Q: The target is a MoaD/ThiS family protein from Alphaproteobacteria, with this sequence: MVKILFLGWLKEKAGGAERQVDLPDMATPEELIAFVAQGDTALADQLAEPSIRIIINKSILVDKILPDGIEEVAFMPPLSGG

The starting antibody Fv, numbered sequentially along its heavy (H:) and light (L:) chains, is: VH: DVQLQESGPSLVKPSQTLSLTCSVTGDSVTRNRWSWIRKFPGNRLEYMGYVDYDGDTFYNPSLKSRISITRDTSKNQYYLDLNSVTTEDTATYYCANPANFYWGQGTLVTVSA VL: DIVLTQSPATLSVTPGNSVSLSCRASQSVLLMMHWYQQKSHESPRLLIKYAKTRASGIPSRFRGRGRGTRFRLSINSVETEDFGMYFCQQSLSTGYTFGGGTKLEIK

Predicted structure:
Amino acid sequence: MVKILFLGWLKEKAGGAERQVDLPDMATPEELIAFVAQGDTALADQLAEPSIRIIINKSILVDKILPDGIEEVAFMPPLSGG
Amino acid sequence: DVQLQESGPSLVKPSQTLSLTCSVTGDSVTRNRWSWIRKFPGNRLEYMGYVDYDGDTFYNPSLKSRISITRDTSKNQYYLDLNSVTTEDTATYYCANPANFYWGQGTLVTVSA
Amino acid sequence: DIVLTQSPATLSVTPGNSVSLSCRASQSVLLMMHWYQQKSHESPRLLIKYAKTRASGIPSRFRGRGRGTRFRLSINSVETEDFGMYFCQQSLSTGYTFGGGTKLEIK
Repeated sequence: MVKILFLGWLKEKAGGAERQVDLPDMATPEELIAFVAQGDTALADQLAEPSIRIIINKSILVDKILPDGIEEVAFMPPLSGG
Repeated sequence: DVQLQESGPSLVKPSQTLSLTCSVTGDSVTRNRWSWIRKFPGNRLEYMGYVDYDGDTFYNPSLKSRISITRDTSKNQYYLDLNSVTTEDTATYYCANPANFYWGQGTLVTVSA
Repeated sequence: DIVLTQSPATLSVTPGNSVSLSCRASQSVLLMMHWYQQKSHESPRLLIKYAKTRASGIPSRFRGRGRGTRFRLSINSVETEDFGMYFCQQSLSTGYTFGGGTKLEIK
């Protein structure tokens, strides 16, 4: 089981702050987003915005390839700065 | 353990409204996305539409002027209304949550004079 | 709309032989492709989810592969209970769609 977290205002778009899922084998962030969105195209587009950070096992994803051993995935919207 | 059970008439006359009920147990109709899917006699499957956790709907464009999917959260049920039916609407109708791969047993509805 | 084209429409096979069924999508669906078996008078039975992951209780003779627009379902050493209809279904877009089906029948 993998924990999926929707931080900040994303929880309202995703219907909740947290899910527990069985993540299939996948290689790319695009595939992860498609899986998480579950056919909700509006949510998929939102999560694909460049300003949304993907955090896997508490590390920001910077590569085009997903790491092995995923236990937690968080989607974090941009922070408002001064 | 989620179970979906269709109910409604097995025979509907042309030009009338086909109305079906799906009773959901093991989950709430206020969660997830709840769908209707039908299988025609030639084994073709058609995704008809859904109602989601916010009460928003999606309808297959081929049906959008005739279809309505609604829910009753107090009964934990959701419904299909298909208006102005013809014999071409004869099919087995399934309630389903395909994102989680749940399917009802299916109910055959025949549209005949 | 994402159109799924299954081929062949009918596949005749002698039990014990192996077969491969095809599903092509009109645009990329990534890994969001699923395979169902449907026998007469039954609800669809999930075989493969997300292109290659077998559903619980599905025998290892069923194997899925593909990504993007081209997907295949293989059945090694077909058994008599395998005859019936097979459908692919995409879940990338809001309006899920199904292929037209492949009928697997005894030769």

A: Every structure described here, and every gain, loss or tie, is computed rather than measured.

Q: L:Leu30, in CDR-L1, rests against target Glu30 and Glu31. Assess whether L:leucine 30 to glycine damages predicted binding.

A: It does, severely. The variant has no reliably modelled pose. Glycine removes the side chain that covers the glutamates and may also loosen the loop. Leucine stays.

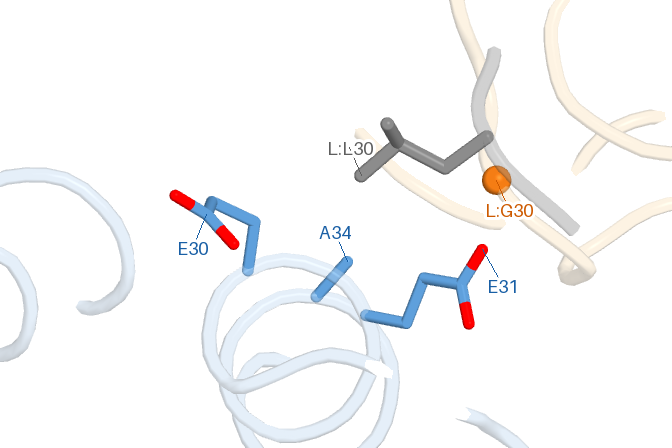
L:Leucine 30 to glycine, overlaid on the parent's pose near target Glu30, Glu31 and Ala34, with the old side chain gray, the new orange and the target blue. The close-ups each come from a single predicted structure, whose polar contacts are dashed; some don't hold up in repeat predictions, and the text doesn't count them.

Q: H:Arg33 forms a salt bridge with target Asp40 and hydrogen-bonds to the Gln38 backbone, while L:Leu92 only grazes target Ala34, Gly39 and Thr41. Which direction does binding move with H:arginine 33 to glutamine plus L:leucine 92 to serine?

A: Downward, in the prediction, so neither is kept. Both new residues make only faint contact, and H:Tyr53 loses its hydrogen bond to target Lys13. The missing salt bridge is a likely cause, though the substitutions are not separated.

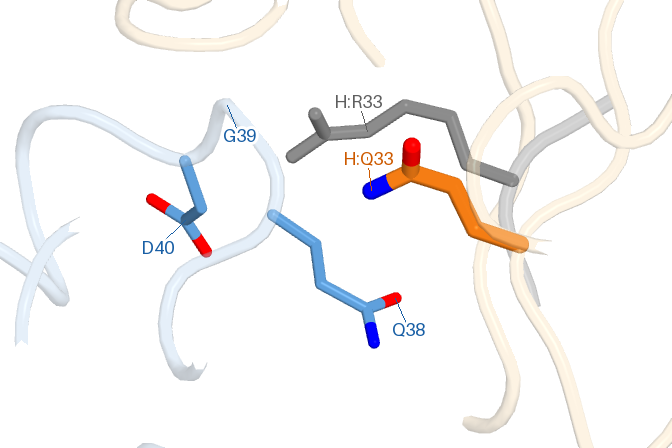
H:Arginine 33 to glutamine, beside target Gln38, Gly39 and Asp40.

Q: H:Tyr53, in CDR-H2, lies against target Gly15 and hydrogen-bonds to the Lys13 backbone. Might the H:tyrosine 53 to phenylalanine variant be expected to bind more poorly?

A: No; it should bind better, and it becomes the parent sequence. The ring gives up the hydrogen bond but covers both Ala14 and Gly15. These small residues plausibly leave room for a flat, nonpolar side chain.

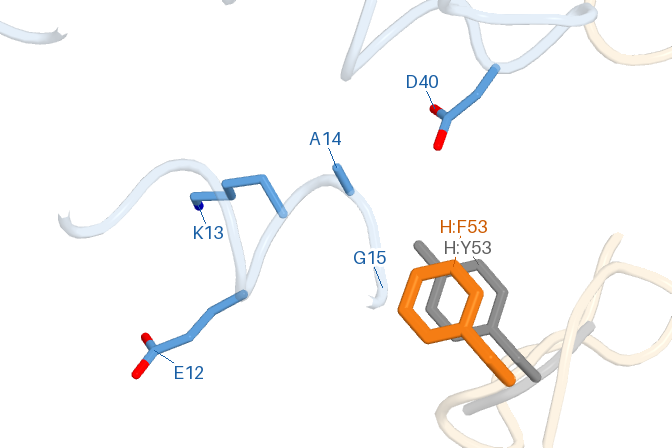
H:Tyrosine 53 to phenylalanine, beside target Lys13, Ala14 and Gly15.

Q: In CDR-L2, L:Tyr50 lies against target Pro24 and Phe35 and hydrogen-bonds to Gln38, and L:Thr53 brushes Pro24. Predict the consequence of L:tyrosine 50 to asparagine with L:threonine 53 to isoleucine.

A: Probably far weaker engagement, and the pair is dropped. No dependable pose emerges. Small, polar asparagine seems a poor replacement for a ring on this hydrophobic patch, although the isoleucine could share the blame.

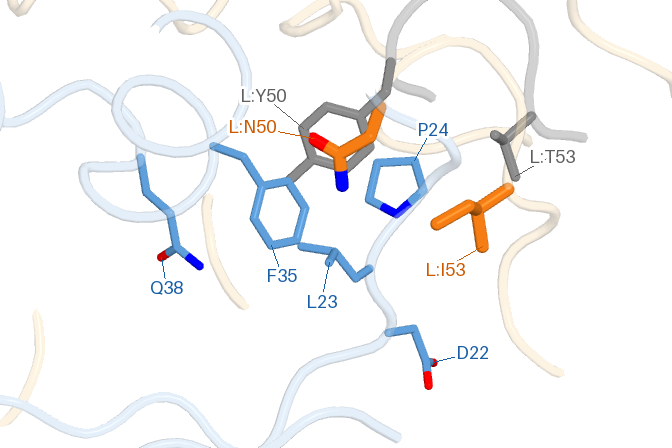
L:Tyrosine 50 to asparagine and L:threonine 53 to isoleucine, near target Pro24, Phe35 and Gln38.

Q: H:Ala99 touches target Gln38, while L:Leu92 and L:Ser93 sit loosely by target Gly39 and Thr41. Assess whether H:alanine 99 to glutamine, L:leucine 92 to arginine and L:serine 93 to threonine damage binding.

A: They don't; predicted binding improves, and all three carry forward. L:Arg92 forms a salt bridge with target Glu30, H:Gln99 still meets Gln38, and L:Thr93 stays peripheral. L:Tyr96 also settles against Gly39. The new charge pair is an appealing explanation, but the gain belongs to the set.

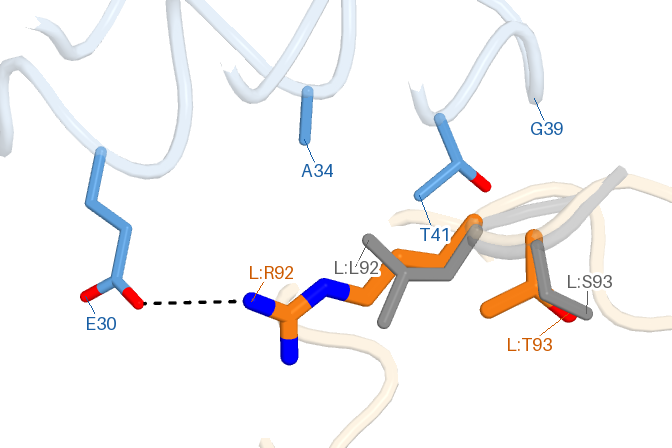
L:Leucine 92 to arginine and L:serine 93 to threonine, near target Glu30, Gly39 and Thr41.

Q: H:Pro98, in CDR-H3, has no lasting target contact, and L:Leu31 touches target Met26 and Glu31. Which direction does binding move with H:proline 98 to leucine plus L:leucine 31 to isoleucine?

A: Upward, as modelled, and both join the parent sequence. L:Ile31 meets Pro24 and Met26, a more uniformly nonpolar surface that may suit it. H:Leu98 remains out of contact, so any contribution is presumably indirect, perhaps through loop shape.

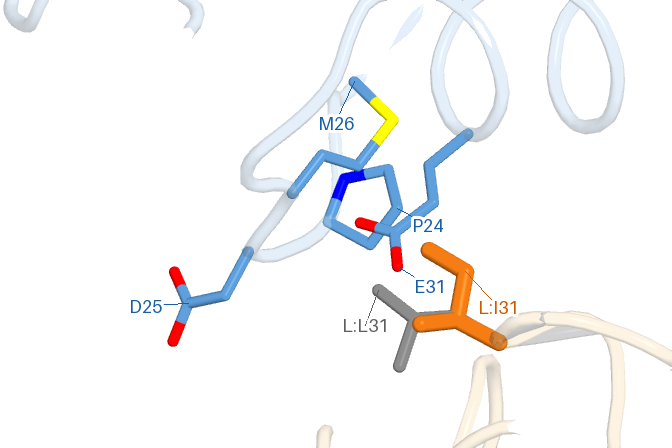
L:Leucine 31 to isoleucine, among target Pro24, Met26 and Glu31.

Q: L:Lys52 forms a salt bridge with target Asp25. Might the L:lysine 52 to threonine variant be expected to bind more poorly?

A: No; binding should be similar, and the parent sequence stands. Threonine hardly reaches Asp25, while framework L:Arg67 gains packing against target Glu31. The lost bridge may be worth little because water competes for both charges.

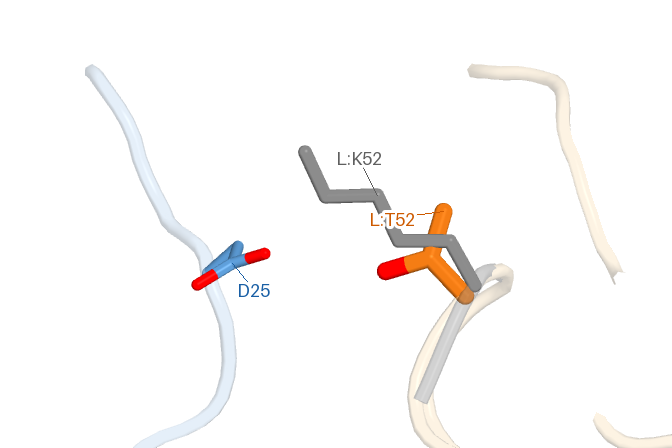
L:Lysine 52 to threonine, beside target Asp25.

Q: H:Phe53 covers target Ala14 and Gly15, L:Tyr50 covers Pro24 and Phe35, and L:Ser91 bonds backbone to backbone with Gly39. Predict the consequence of H:phenylalanine 53 to methionine, L:tyrosine 50 to glycine and L:serine 91 to glycine.

A: Probably much weaker engagement, so the set is discarded. Methionine retains only Gly15, the glycines scarcely reach the target, and the L:Arg92 salt bridge disappears. H:Asn100 now meets target Met1, Gln20 and Asp22, suggesting that the antibody shifts, perhaps because both rings are gone.

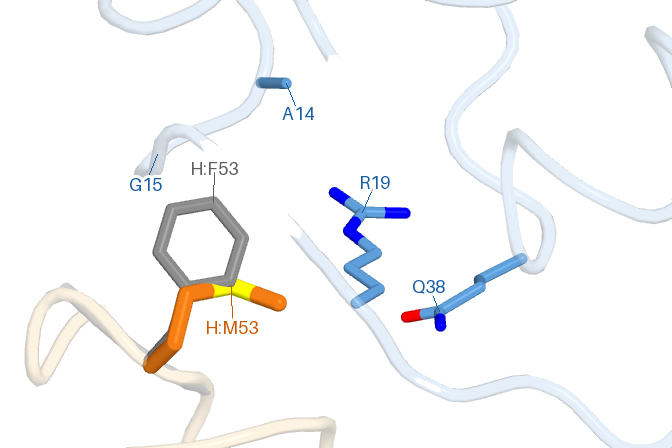
H:Phenylalanine 53 to methionine, with the parent overlaid on the new pose, near target Ala14, Gly15, Arg19 and Gln38.

Q: H:Arg33 pairs with target Asp40, L:Lys52 pairs with Asp25, and L:Thr53 skims Pro24. Assess whether H:arginine 33 to lysine, L:lysine 52 to histidine and L:threonine 53 to arginine damage binding.

A: They do; predicted binding suffers, and none is kept. H:Lys33 preserves the salt bridge, L:His52 loses contact, and L:Arg53 hydrogen-bonds to the target Leu23 backbone. Since the Asp25 bridge seemed dispensable earlier, these contacts don't readily explain the decline.

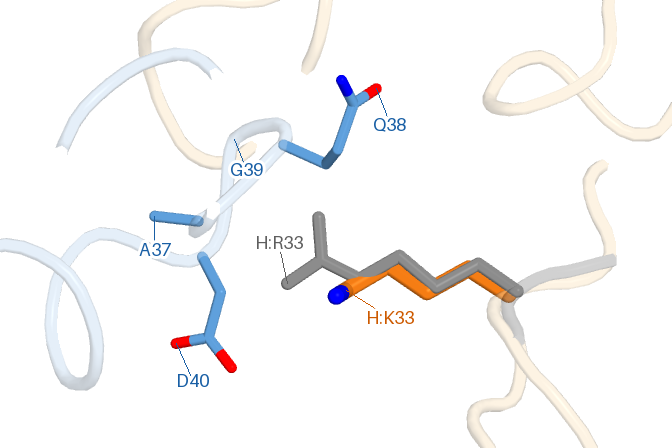
H:Arginine 33 to lysine, beside target Gln38, Gly39 and Asp40.

Q: L:Met32 nestles against target Ala34, Phe35 and Gln38, and H:Arg33 holds Asp40. Which direction does binding move with H:arginine 33 to histidine plus L:methionine 32 to alanine?

A: Sharply downward, by prediction, so the parent sequence stays. Histidine touches Asp40 without a salt bridge, alanine falls short of the target, and L:Tyr50 loses its bond to Gln38. Lost charge pairing and a gap over the target helix could both contribute.

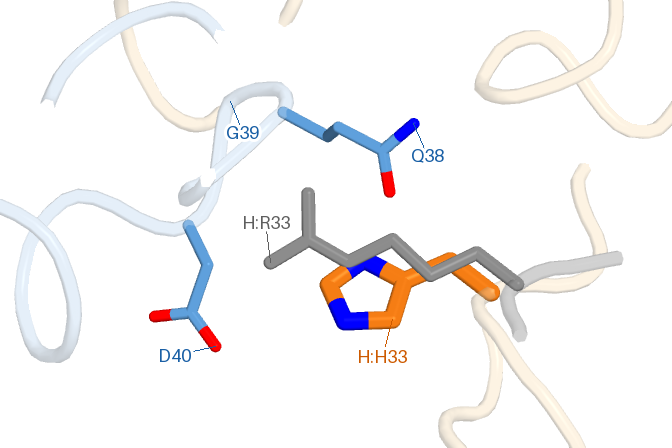
H:Arginine 33 to histidine, beside target Gln38, Gly39 and Asp40.

Q: L:Tyr96, in CDR-L3, hydrogen-bonds to the target Gln38 backbone. Might the L:tyrosine 96 to leucine variant be expected to bind more poorly?

A: No; the estimate hardly changes, and tyrosine remains. Leucine makes no persistent contact, so the hydrogen bond appears to add little, perhaps because other residues already hold this target loop.

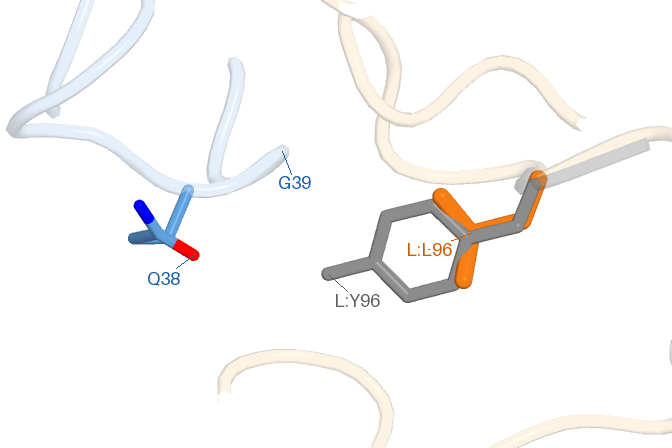
L:Tyrosine 96 to leucine, beside target Gln38 and Gly39.

Q: L:Ser91 has its backbone bond to target Gly39, and L:Thr93 lightly touches Gly39 and Thr41. Predict the consequence of L:serine 91 to glycine with L:threonine 93 to tyrosine.

A: Probably stronger engagement, and this becomes the parent sequence. Glycine keeps the bond, which needs no side chain. Tyrosine remains marginal, and L:Thr94 loses a hydrogen bond to the Thr41 backbone. The contacts don't account for the gain; CDR-L3 may simply adopt its shape more easily.

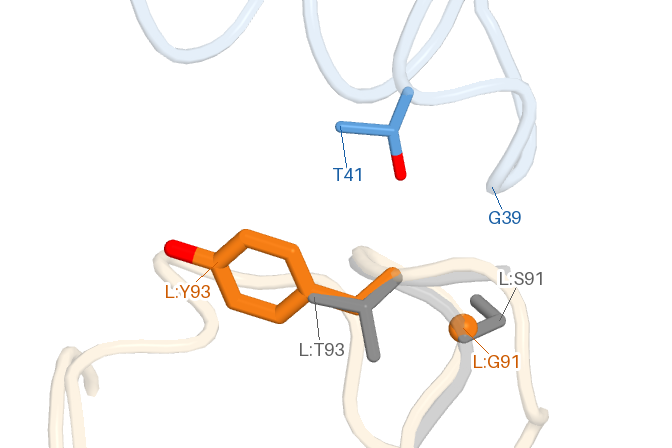
L:Serine 91 to glycine and L:threonine 93 to tyrosine, near target Gly39 and Thr41.

Q: H:Phe53 sits on target Ala14 and Gly15, L:Leu30 on Glu30 and Glu31, and L:Ile31 on Pro24 and Met26. Assess whether H:phenylalanine 53 to leucine, L:leucine 30 to arginine and L:isoleucine 31 to methionine damage binding.

A: They do; predicted binding suffers badly, and all are rejected. The pose becomes too uncertain to assign contacts. Arginine looks attractive beside glutamates, but leucine's fit may matter more than charge, and either accompanying substitution could also be responsible.

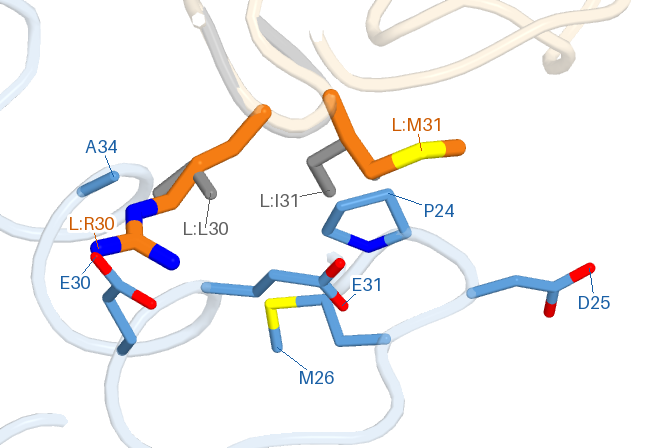
L:Leucine 30 to arginine and L:isoleucine 31 to methionine, overlaid on the parent's pose near target Pro24, Met26, Glu30 and Glu31.

Q: H:Gln99 leans on target Gln38 and hydrogen-bonds to its backbone. Which direction does binding move with H:glutamine 99 to histidine?

A: Nowhere; the prediction stays flat, and glutamine is retained. Histidine keeps the packing without the hydrogen bond, suggesting that this bond is not essential.

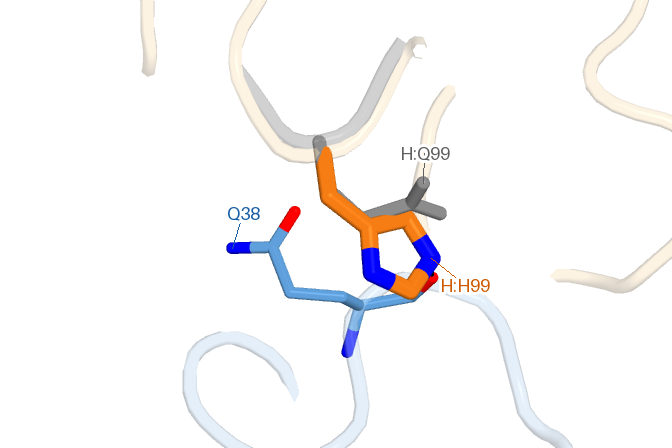
H:Glutamine 99 to histidine, beside target Gln38.

Q: H:Phe53 still lies across target Ala14 and Gly15. Might the reversion, H:phenylalanine 53 to tyrosine, be expected to bind more poorly?

A: No; binding should be about the same, and phenylalanine stays. Tyrosine trades the Ala14 contact for its old bond to the Lys13 backbone. Either ring seems to serve, so phenylalanine's earlier advantage may depend on the surrounding sequence.

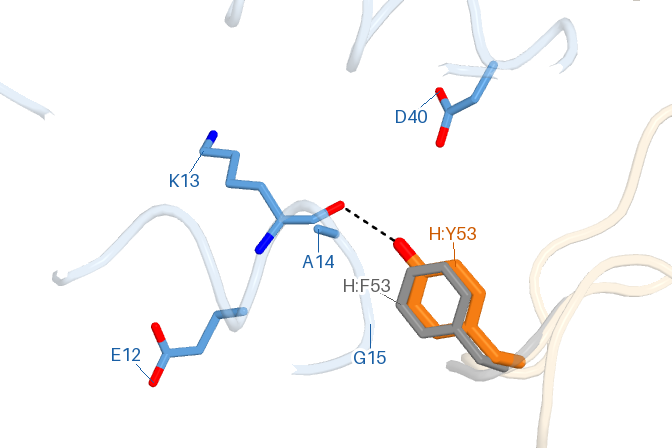
H:Phenylalanine 53 to tyrosine, beside target Lys13, Ala14 and Gly15.

Q: H:Phe53 has those same contacts, and L:Tyr50 spans target Pro24, Phe35 and Gln38. Predict the consequence of H:phenylalanine 53 to threonine with L:tyrosine 50 to isoleucine.

A: Probably weaker engagement, so neither is adopted. Threonine loses hold of the target. Isoleucine keeps Pro24 and Phe35 but cannot hydrogen-bond to Gln38. Nearby, L:Ile31 moves from Pro24 to Glu31 and L:Met32 leaves Gln38, hinting that the ring helps arrange its neighbors.

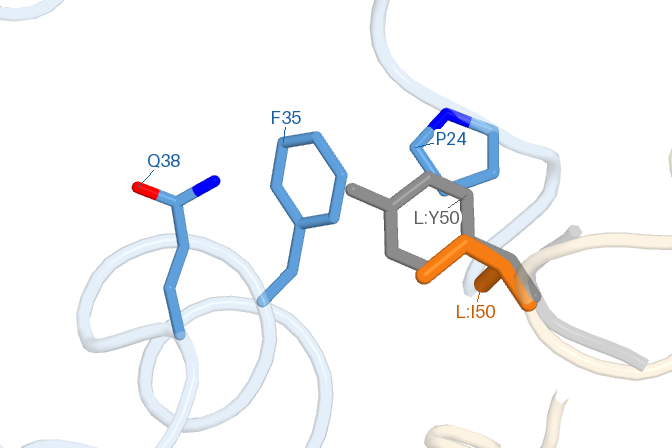
L:Tyrosine 50 to isoleucine, beside target Pro24, Phe35 and Gln38.

Q: H:Arg33 pairs with target Asp40 and bonds to the Gly39 backbone, while L:Tyr50 meets Pro24, Phe35 and Gln38. Assess whether H:arginine 33 to glutamine plus L:tyrosine 50 to leucine damages binding.

A: It does; computed binding falls, and the parent sequence is unchanged. Glutamine just grazes Asp40. Leucine covers Pro24 and Phe35, but both it and L:Met32 lack contact with Gln38. Added hydrogen bonds from H:Gln99 and L:Thr94 apparently fail to offset these losses.

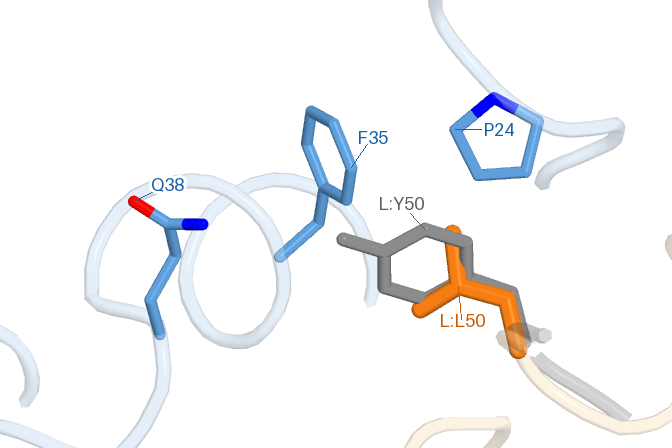
L:Tyrosine 50 to leucine, beside target Pro24, Phe35 and Gln38.

Q: Which design comes out best overall?

A: The parent sequence from round 12, which has a confidently modelled interface and is predicted to bind far better than the start. It carries H:Phe53, H:Leu98, H:Gln99, L:Ile31, L:Gly91, L:Arg92 and L:Tyr93: VH: DVQLQESGPSLVKPSQTLSLTCSVTGDSVTRNRWSWIRKFPGNRLEYMGYVDFDGDTFYNPSLKSRISITRDTSKNQYYLDLNSVTTEDTATYYCANLQNFYWGQGTLVTVSA VL: DIVLTQSPATLSVTPGNSVSLSCRASQSVLIMMHWYQQKSHESPRLLIKYAKTRASGIPSRFRGRGRGTRFRLSINSVETEDFGMYFCQQGRYTGYTFGGGTKLEIK

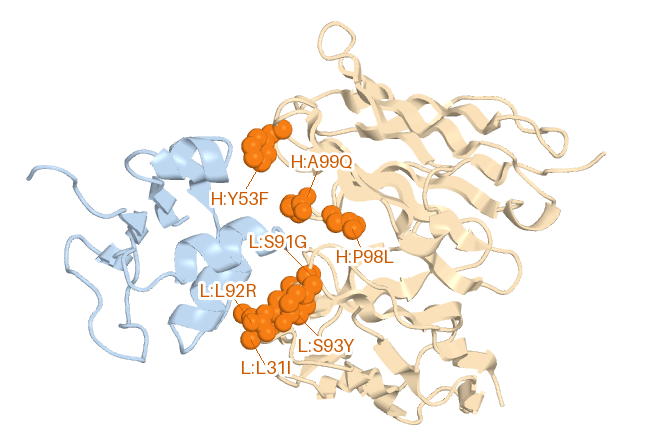
The whole final complex, with the target pale blue, the binder pale orange and side chains that differ from the start as orange spheres.

Q: What does this target want from a binder?

A: The predictions favor hydrophobic light-chain coverage: L:Leu30 against target Glu30 and Glu31, L:Ile31 on Pro24 and Met26, L:Met32 on Ala34 and Phe35, and L:Tyr50 on Pro24 and Phe35 with its hydroxyl reaching Gln38. They also favor an aromatic ring at H:53, over target Gly15.

Around that core, the favored design pairs H:Arg33 with target Asp40, L:Arg92 with Glu30 and L:Arg67 with Glu31, while L:Gly91 and L:Thr94 hydrogen-bond to the loop from Gly39 to Thr41. L:52, L:96 and H:99 each tolerate the single substitution tried.

The predictions argue against shrinking the hydrophobic side chains, removing either ring or replacing H:Arg33. Of these cautions, only the one for L:Leu30 rests on an isolated substitution; the rest are inferred from combinations.